Interviewer: A binder has to displace water from a surface where charged and nonpolar groups sit side by side, and compensate both kinds. Here that surface belongs to the acetyltransferase MshD.

The target sequence is: MEQLVMRWTNDGSPAVMPQVPEGLGLTALPEMKDGVEQWLDVVQYGLSEGRQGREYYDTVMVGRENYDAQYCYLITDGDRAAATVTVIFDNAKADGYIHMVACREEYRGRGIGTYMNALSVWLLKTHGMKTAYLTTDDWRIPAIKSYLRAGFTPDLSTDDFRARWEKILSGIGKR

The starting minibinder is: ESFLEKVRRLLTPEQYRDFKRLYRRLRRKYRGPRGRQEFLRRLARFGYRVFGQNENNPLFRAYMRVVYAHMRR

Modelled complex:
Amino acid sequence: MEQLVMRWTNDGSPAVMPQVPEGLGLTALPEMKDGVEQWLDVVQYGLSEGRQGREYYDTVMVGRENYDAQYCYLITDGDRAAATVTVIFDNAKADGYIHMVACREEYRGRGIGTYMNALSVWLLKTHGMKTAYLTTDDWRIPAIKSYLRAGFTPDLSTDDFRARWEKILSGIGKR
Amino acid sequence: ESFLEKVRRLLTPEQYRDFKRLYRRLRRKYRGPRGRQEFLRRLARFGYRVFGQNENNPLFRAYMRVVYAHMRR
């Protein structure tokens, strides 16, 4: 089944740099000690099937077009990565992509997802993106709610997407 | 078993013809250690086109394991 798509359009409002949640920090992957290994630890929570080796990073990140490691962010608790988000910029199209969002289970429910979405929007605006997108699955309801609050909207371009989104939005009480 | 034969088993005949055309072009363009990262990236891009944008698709993962093993030697 094709993954669902959510889209973002720059409304021209000012970029707002979010505050990192209390007690946590923000680090770009190249500046993090053992950053790739810590990233691999984090992405196993809801993205990869179990802990992967370096091959996974090299293919799904380095192998991704326009990937730049300095925009792979780790949310840190001291020396430990708690969560990650990556923004990829297609400067030719002024189009962004939110890639590989994950949070360790013990750090969920602390506002980290909301922060990472706000950070992503700040990055999109400060890098001159006109649009952006992400992909998700129908069952990722907390993530979908968080993306909606961040200004992403359902892609309704096909009858399949429209029907699936209607079911999802009806279920989450869009009232 | 050769690299190309391993890739062939993961693709349709049409996809494999496209892969071979791409691979030969990339091999000429990205020679040496400095070009290997871009070469890998371009082969990964082909994998995303063929198997979809889901990084956890089992066929995509199998394809990339073959490619990565080849490109690391």

Designer: All structures and binding effects here come from computation, not measurement. The starting binder, our first baseline, cannot be placed reliably on the target.

Interviewer: What does the binder trial Arg41Phe/Asn56Asp/Arg65Tyr/Tyr68Arg do?

Designer: Predicted affinity falls. Neither version docks convincingly, so contacts cannot explain why. The baseline stands.

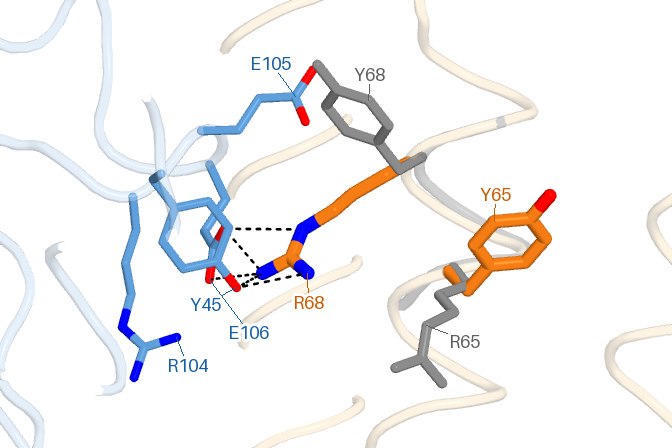
Tyr68Arg and Arg65Tyr with target Tyr45, Arg104, Glu105 and Glu106; old side chains are gray, new ones orange and target residues blue. Dashes in these pictures mark polar contacts in a single prediction; the text counts only contacts that most of the models share.

Interviewer: And Arg45Lys/Gln53Ala/Arg65Glu?

Designer: That is expected to be a weaker binder. Its placement is still uncertain, leaving no contacts to interpret, and it is dropped.

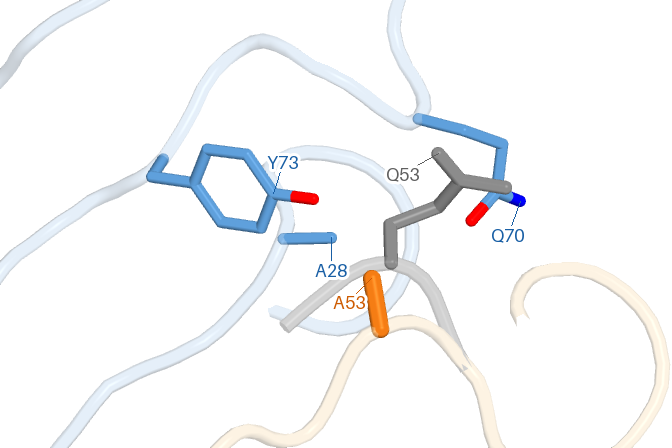
Gln53Ala with target Ala28, Gln70 and Tyr73.

Interviewer: What about Glu1Met/Gln37Arg/Arg41Ala/Arg61Lys?

Designer: The modelled interaction gets much stronger, and this becomes the baseline. A definite interface appears. On the binder's third helix, Ala41 rests against target Val62, while Arg37 lies along target Arg54 and Asp58, despite sharing Arg54's charge. Met1 and Lys61 make no lasting contact. Shrinking residue 41 may let the helix approach closely, but no replacement is isolated.

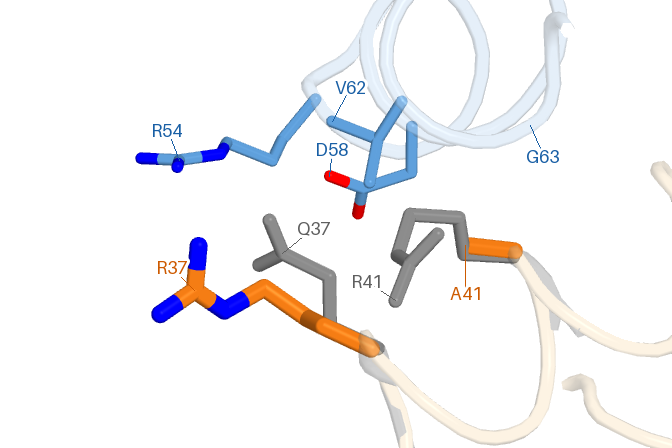
Arg41Ala and Gln37Arg with target Arg54, Asp58, Val62 and Gly63.

Interviewer: How does Tyr48Met/Met64Ile/Arg65Glu compare with that?

Designer: Predicted affinity falls sharply, with no dependable docking, so it is discarded. In the baseline, Tyr48 covers target Gly63 and Arg64, and Met64, on the fourth helix, touches target Thr59. Binder Arg65 has no regular partner. Losing a flat ring, or swapping flexible methionine for branched isoleucine, could spoil the fit.

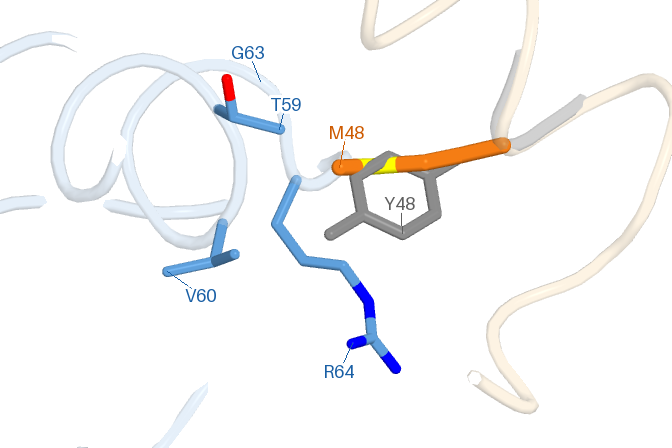
Tyr48Met with target Thr59, Val60, Gly63 and Arg64.

Interviewer: What happens with Arg45Lys/Tyr48Phe/Glu55Met/Phe60Tyr?

Designer: It is computed to be strongly unfavorable, and the baseline stays. The binding mode becomes uncertain. Previously, binder Arg45 hydrogen-bonds to the backbone of target Val62 and Gly63, and Phe60 touches target Thr59. The binder's loop residue Glu55 meets target Val60 and forms a salt bridge with target Arg64. Methionine cannot keep that bridge, one possible cause among several.

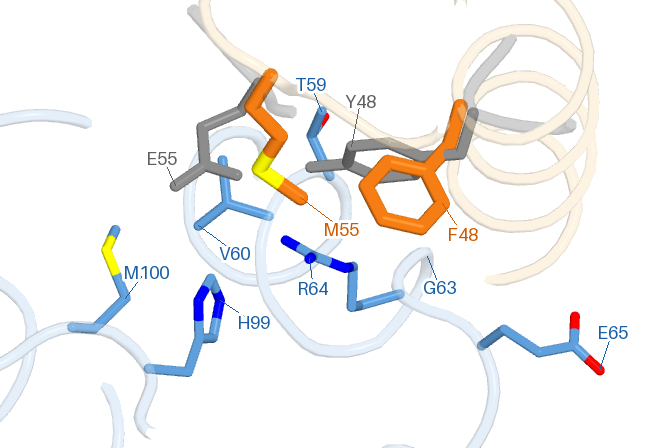
Glu55Met and Tyr48Phe with target Val60, Gly63, Arg64 and His99.

Interviewer: And Ala41Trp/Arg49Tyr/Phe60Ser?

Designer: We expect a far weaker binder, so it is set aside. It finds no clear position. Tryptophan may crowd target Val62, tyrosine cannot reproduce binder Arg49's salt bridge to target Glu65, and serine offers target Thr59 much less surface than Phe60 does.

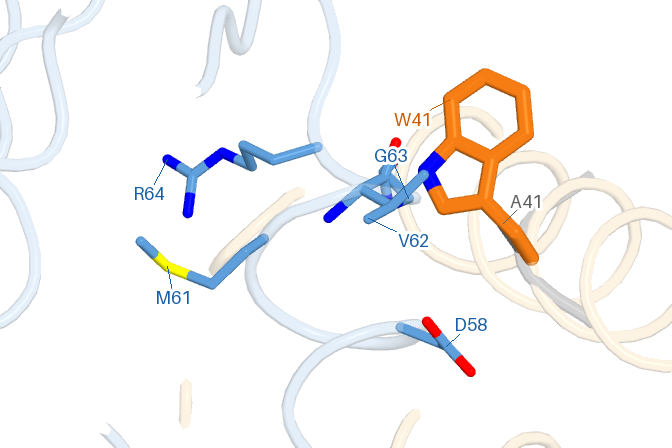
Ala41Trp with target Asp58, Met61, Val62 and Gly63.

Interviewer: Where does Arg37Ala/Leu40Ile/Tyr48Arg/Gln53Asn lead?

Designer: The modelled interaction gets much weaker, no trustworthy complex remains, and we keep the baseline. There, Leu40 leans on target Glu55, and the binder's loop residue Gln53 hydrogen-bonds to target Arg64 through both backbone and side chain. Asparagine may fall short, and Arg48 would put a positive charge beside that same arginine. Ala37 also has less reach toward target Arg54 and Asp58.

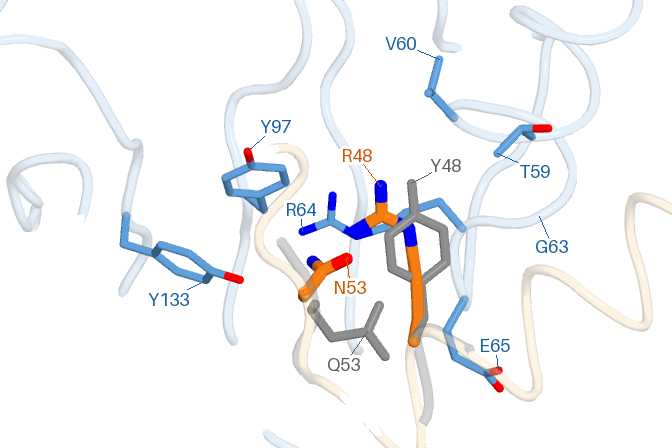
Tyr48Arg and Gln53Asn with target Val60, Gly63, Arg64 and Glu65.

Interviewer: What of Ala41Thr/Arg45Asn/Glu55Thr/Met64Gln?

Designer: Predicted affinity drops steeply, so none is kept. The docking is again unresolved. Asn45 is probably too short for arginine's backbone bonds, Thr55 has no charge for target Arg64, and the nonpolar contacts with target Val62 and Thr59 both acquire polar groups.

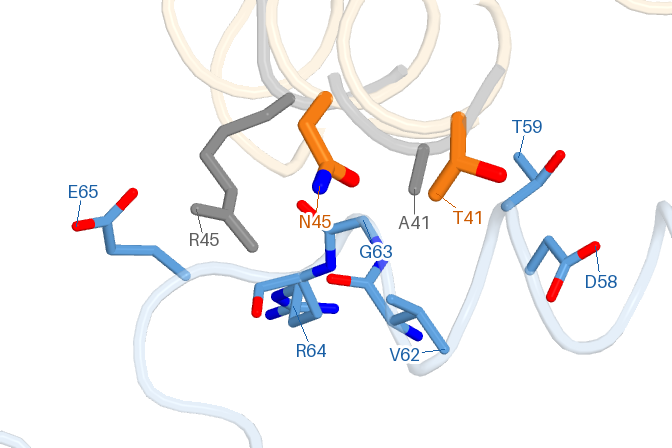
Arg45Asn and Ala41Thr with target Thr59, Val62, Gly63 and Arg64.

Interviewer: How does Arg37Trp/Ala44Tyr fare?

Designer: It is computed to be very unfavorable and is rejected. The binder relocates. Residue 37 leaves target Arg54 and Asp58 for Leu148, Pro154, Trp165 and Leu169. Residue 44 leaves target Thr59 to touch Lys145 and hydrogen-bond to Arg149. Perhaps the original site cannot accommodate these rings; new contacts need not mean a better complex.

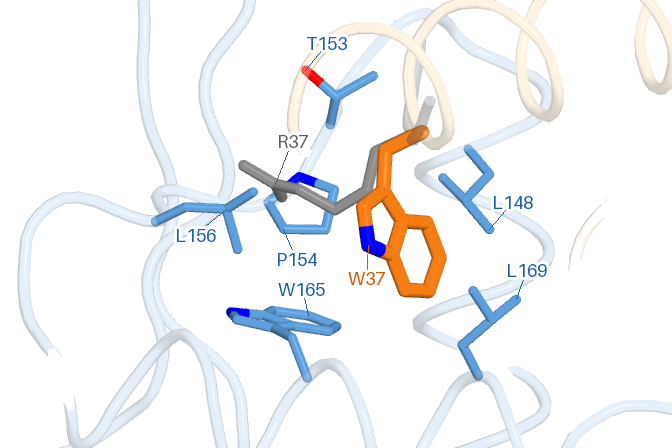
Arg37Trp with target Leu148, Pro154, Trp165 and Leu169.

Interviewer: What about Arg21Ala/Tyr48Phe?

Designer: Predicted affinity rises, making this the baseline. Phe48 keeps tyrosine's contacts with target Gly63 and Arg64 and adds Val60, whereas residue 21, on the second helix, stays off the interface. Without a hydroxyl, the ring may settle better against nonpolar atoms, though Arg21Ala could contribute. Tyr48Phe also appears in an earlier, unfavorable combination, so company matters.

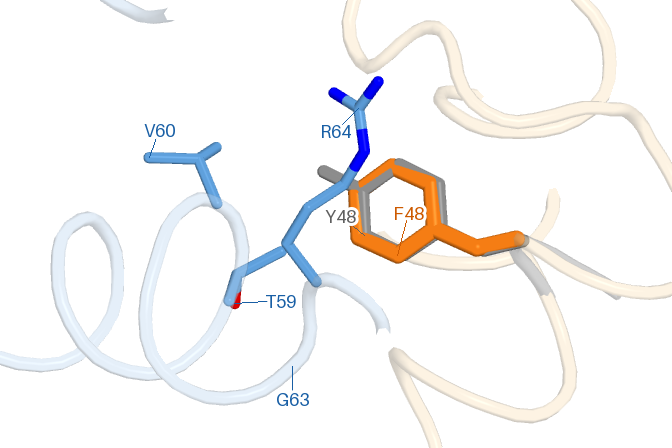
Tyr48Phe with target Thr59, Val60, Gly63 and Arg64.

Interviewer: And Leu40Ile/Arg45Met/Gln53Glu/Arg72Gln?

Designer: This should be a much weaker binder by prediction, and it goes no further. Its position is no longer defined. Met45 cannot donate arginine's side-chain hydrogen bonds, and Gln72 forfeits a salt bridge to target Glu55, which Leu40 also touches. Glu53 might seem suited to target Arg64, but any benefit is hidden in this combination.

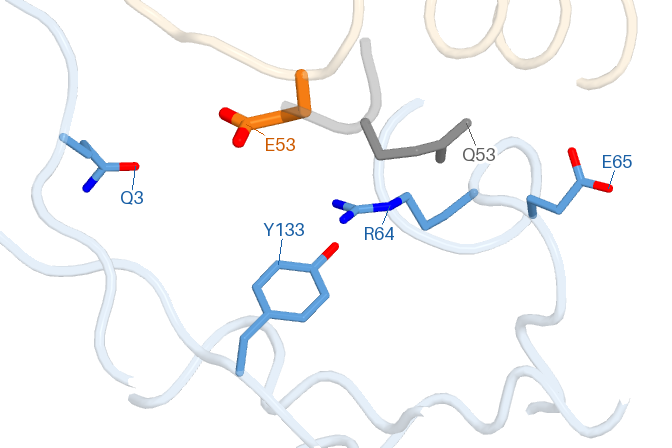
Gln53Glu with target Gln3, Arg64, Glu65 and Tyr133.

Interviewer: What does Tyr63Phe/Tyr68Ile do?

Designer: Predicted affinity is essentially unchanged, and the baseline holds. On the fourth helix, Ile68 keeps tyrosine's contact with target Glu55 but loses its hydrogen bond to target Thr59, suggesting that bond is dispensable. Binder residue 63 engages nothing consistently in either form.

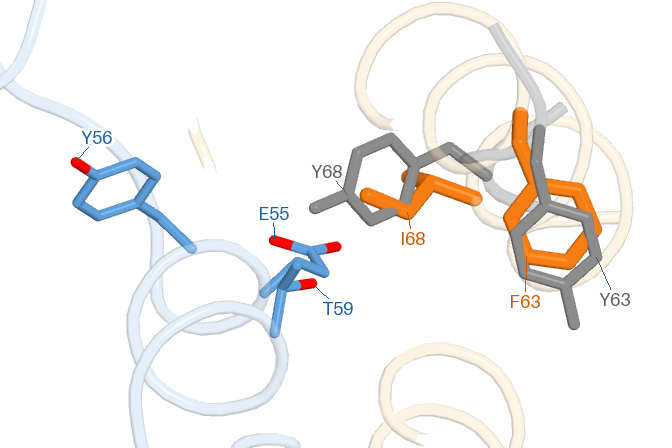
Tyr68Ile and Tyr63Phe with target Glu55, Tyr56 and Thr59.

Interviewer: And Leu59Glu/Arg65Asp/Tyr68Ile?

Designer: The modelled interaction gets stronger, and all three enter the baseline. Ile68 again touches target Glu55 without bonding to Thr59. Binder residues 59 and 65 have no persistent target partners before or after, so contacts don't explain the gain. Reducing the binder's considerable positive charge might help indirectly.

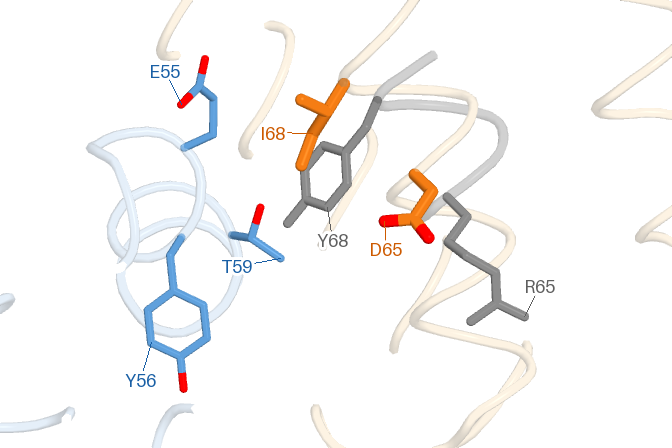
Tyr68Ile and Arg65Asp with target Glu55, Tyr56 and Thr59.

Interviewer: What comes of Ala41Met/Arg45Gln/Glu55Asp?

Designer: It is computed to be highly unfavorable, lacks a credible docking, and is not retained. Met41 adds bulk against target Val62, and Gln45 may miss that residue's backbone. Binder Asp55 preserves the charge but is a carbon shorter, perhaps too short to reach both target Val60 and Arg64.

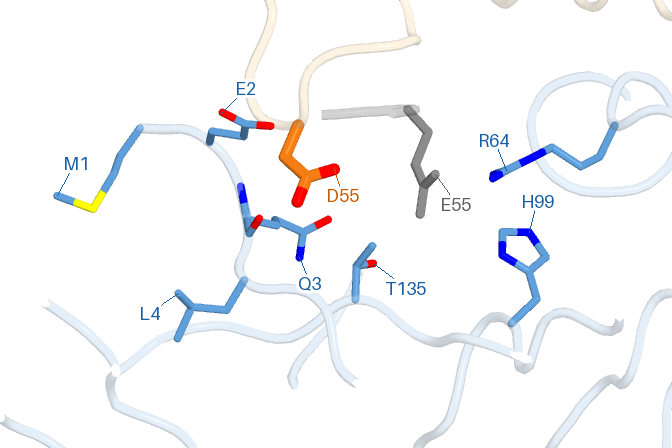
Glu55Asp with target Gln3, Arg64, His99 and Thr135.

Interviewer: How about Arg34Glu/Arg73Gln?

Designer: The modelled interaction stays about the same, as does the baseline. Neither residue 34, on the third helix, nor the terminal residue 73 holds a target contact before or after. Removing positive charge evidently isn't always enough.

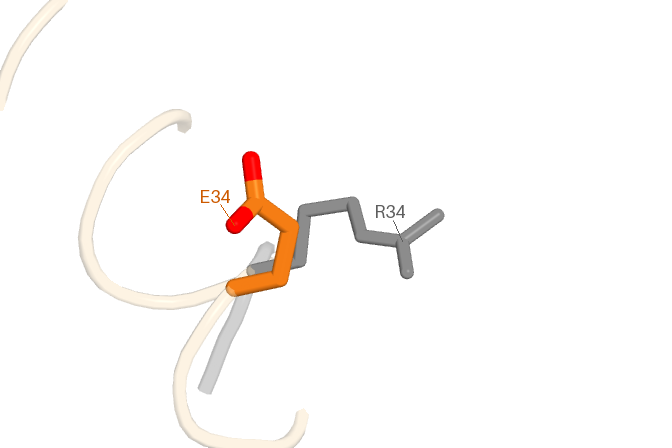
Arg34Glu, with no target residue close enough to draw.

Interviewer: Which design is best overall?

Designer: The one carrying Glu1Met/Arg21Ala/Gln37Arg/Arg41Ala/Tyr48Phe/Leu59Glu/Arg61Lys/Arg65Asp/Tyr68Ile. It is expected to bind far more strongly than the start, with a confidently modelled interface.

Its sequence is: MSFLEKVRRLLTPEQYRDFKALYRRLRRKYRGPRGRREFLARLARFGFRVFGQNENNPEFKAYMDVVIAHMRR

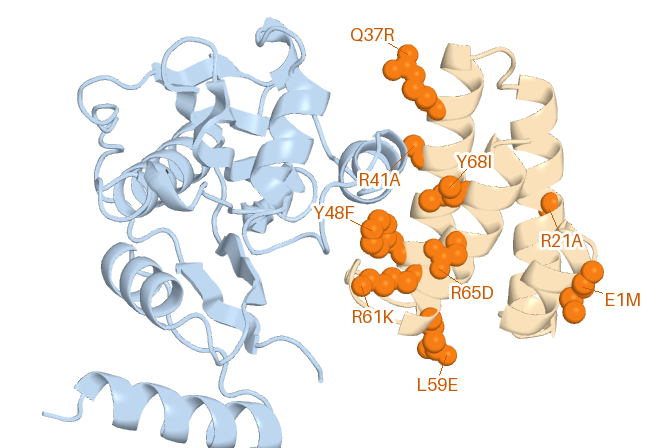
The final complex, with the target pale blue, the binder pale orange and side chains differing from the start as orange spheres.

Interviewer: So what does this target want?

Designer: The predictions favor a close fit along target residues 54 to 65, though grouped replacements leave individual preferences inferred. At the center, they favor small binder residues, Ala41 against target Val62 and Ala44 against Thr59, with Phe48 over Gly63 and Arg64. Binder Leu40 and Ile68 offer nonpolar surface to target Glu55, as Phe60 and Met64 do to Thr59.

Around these, they favor long polar side chains: binder Arg37 beside target Asp58, Arg45 bonding to Val62's backbone, Gln53 and Glu55 holding target Arg64, and Arg49 and Arg72 pairing with target Glu65 and Glu55. They disfavor combinations that enlarge the two alanines, remove the ring at 48, or shorten or neutralize those polar partners.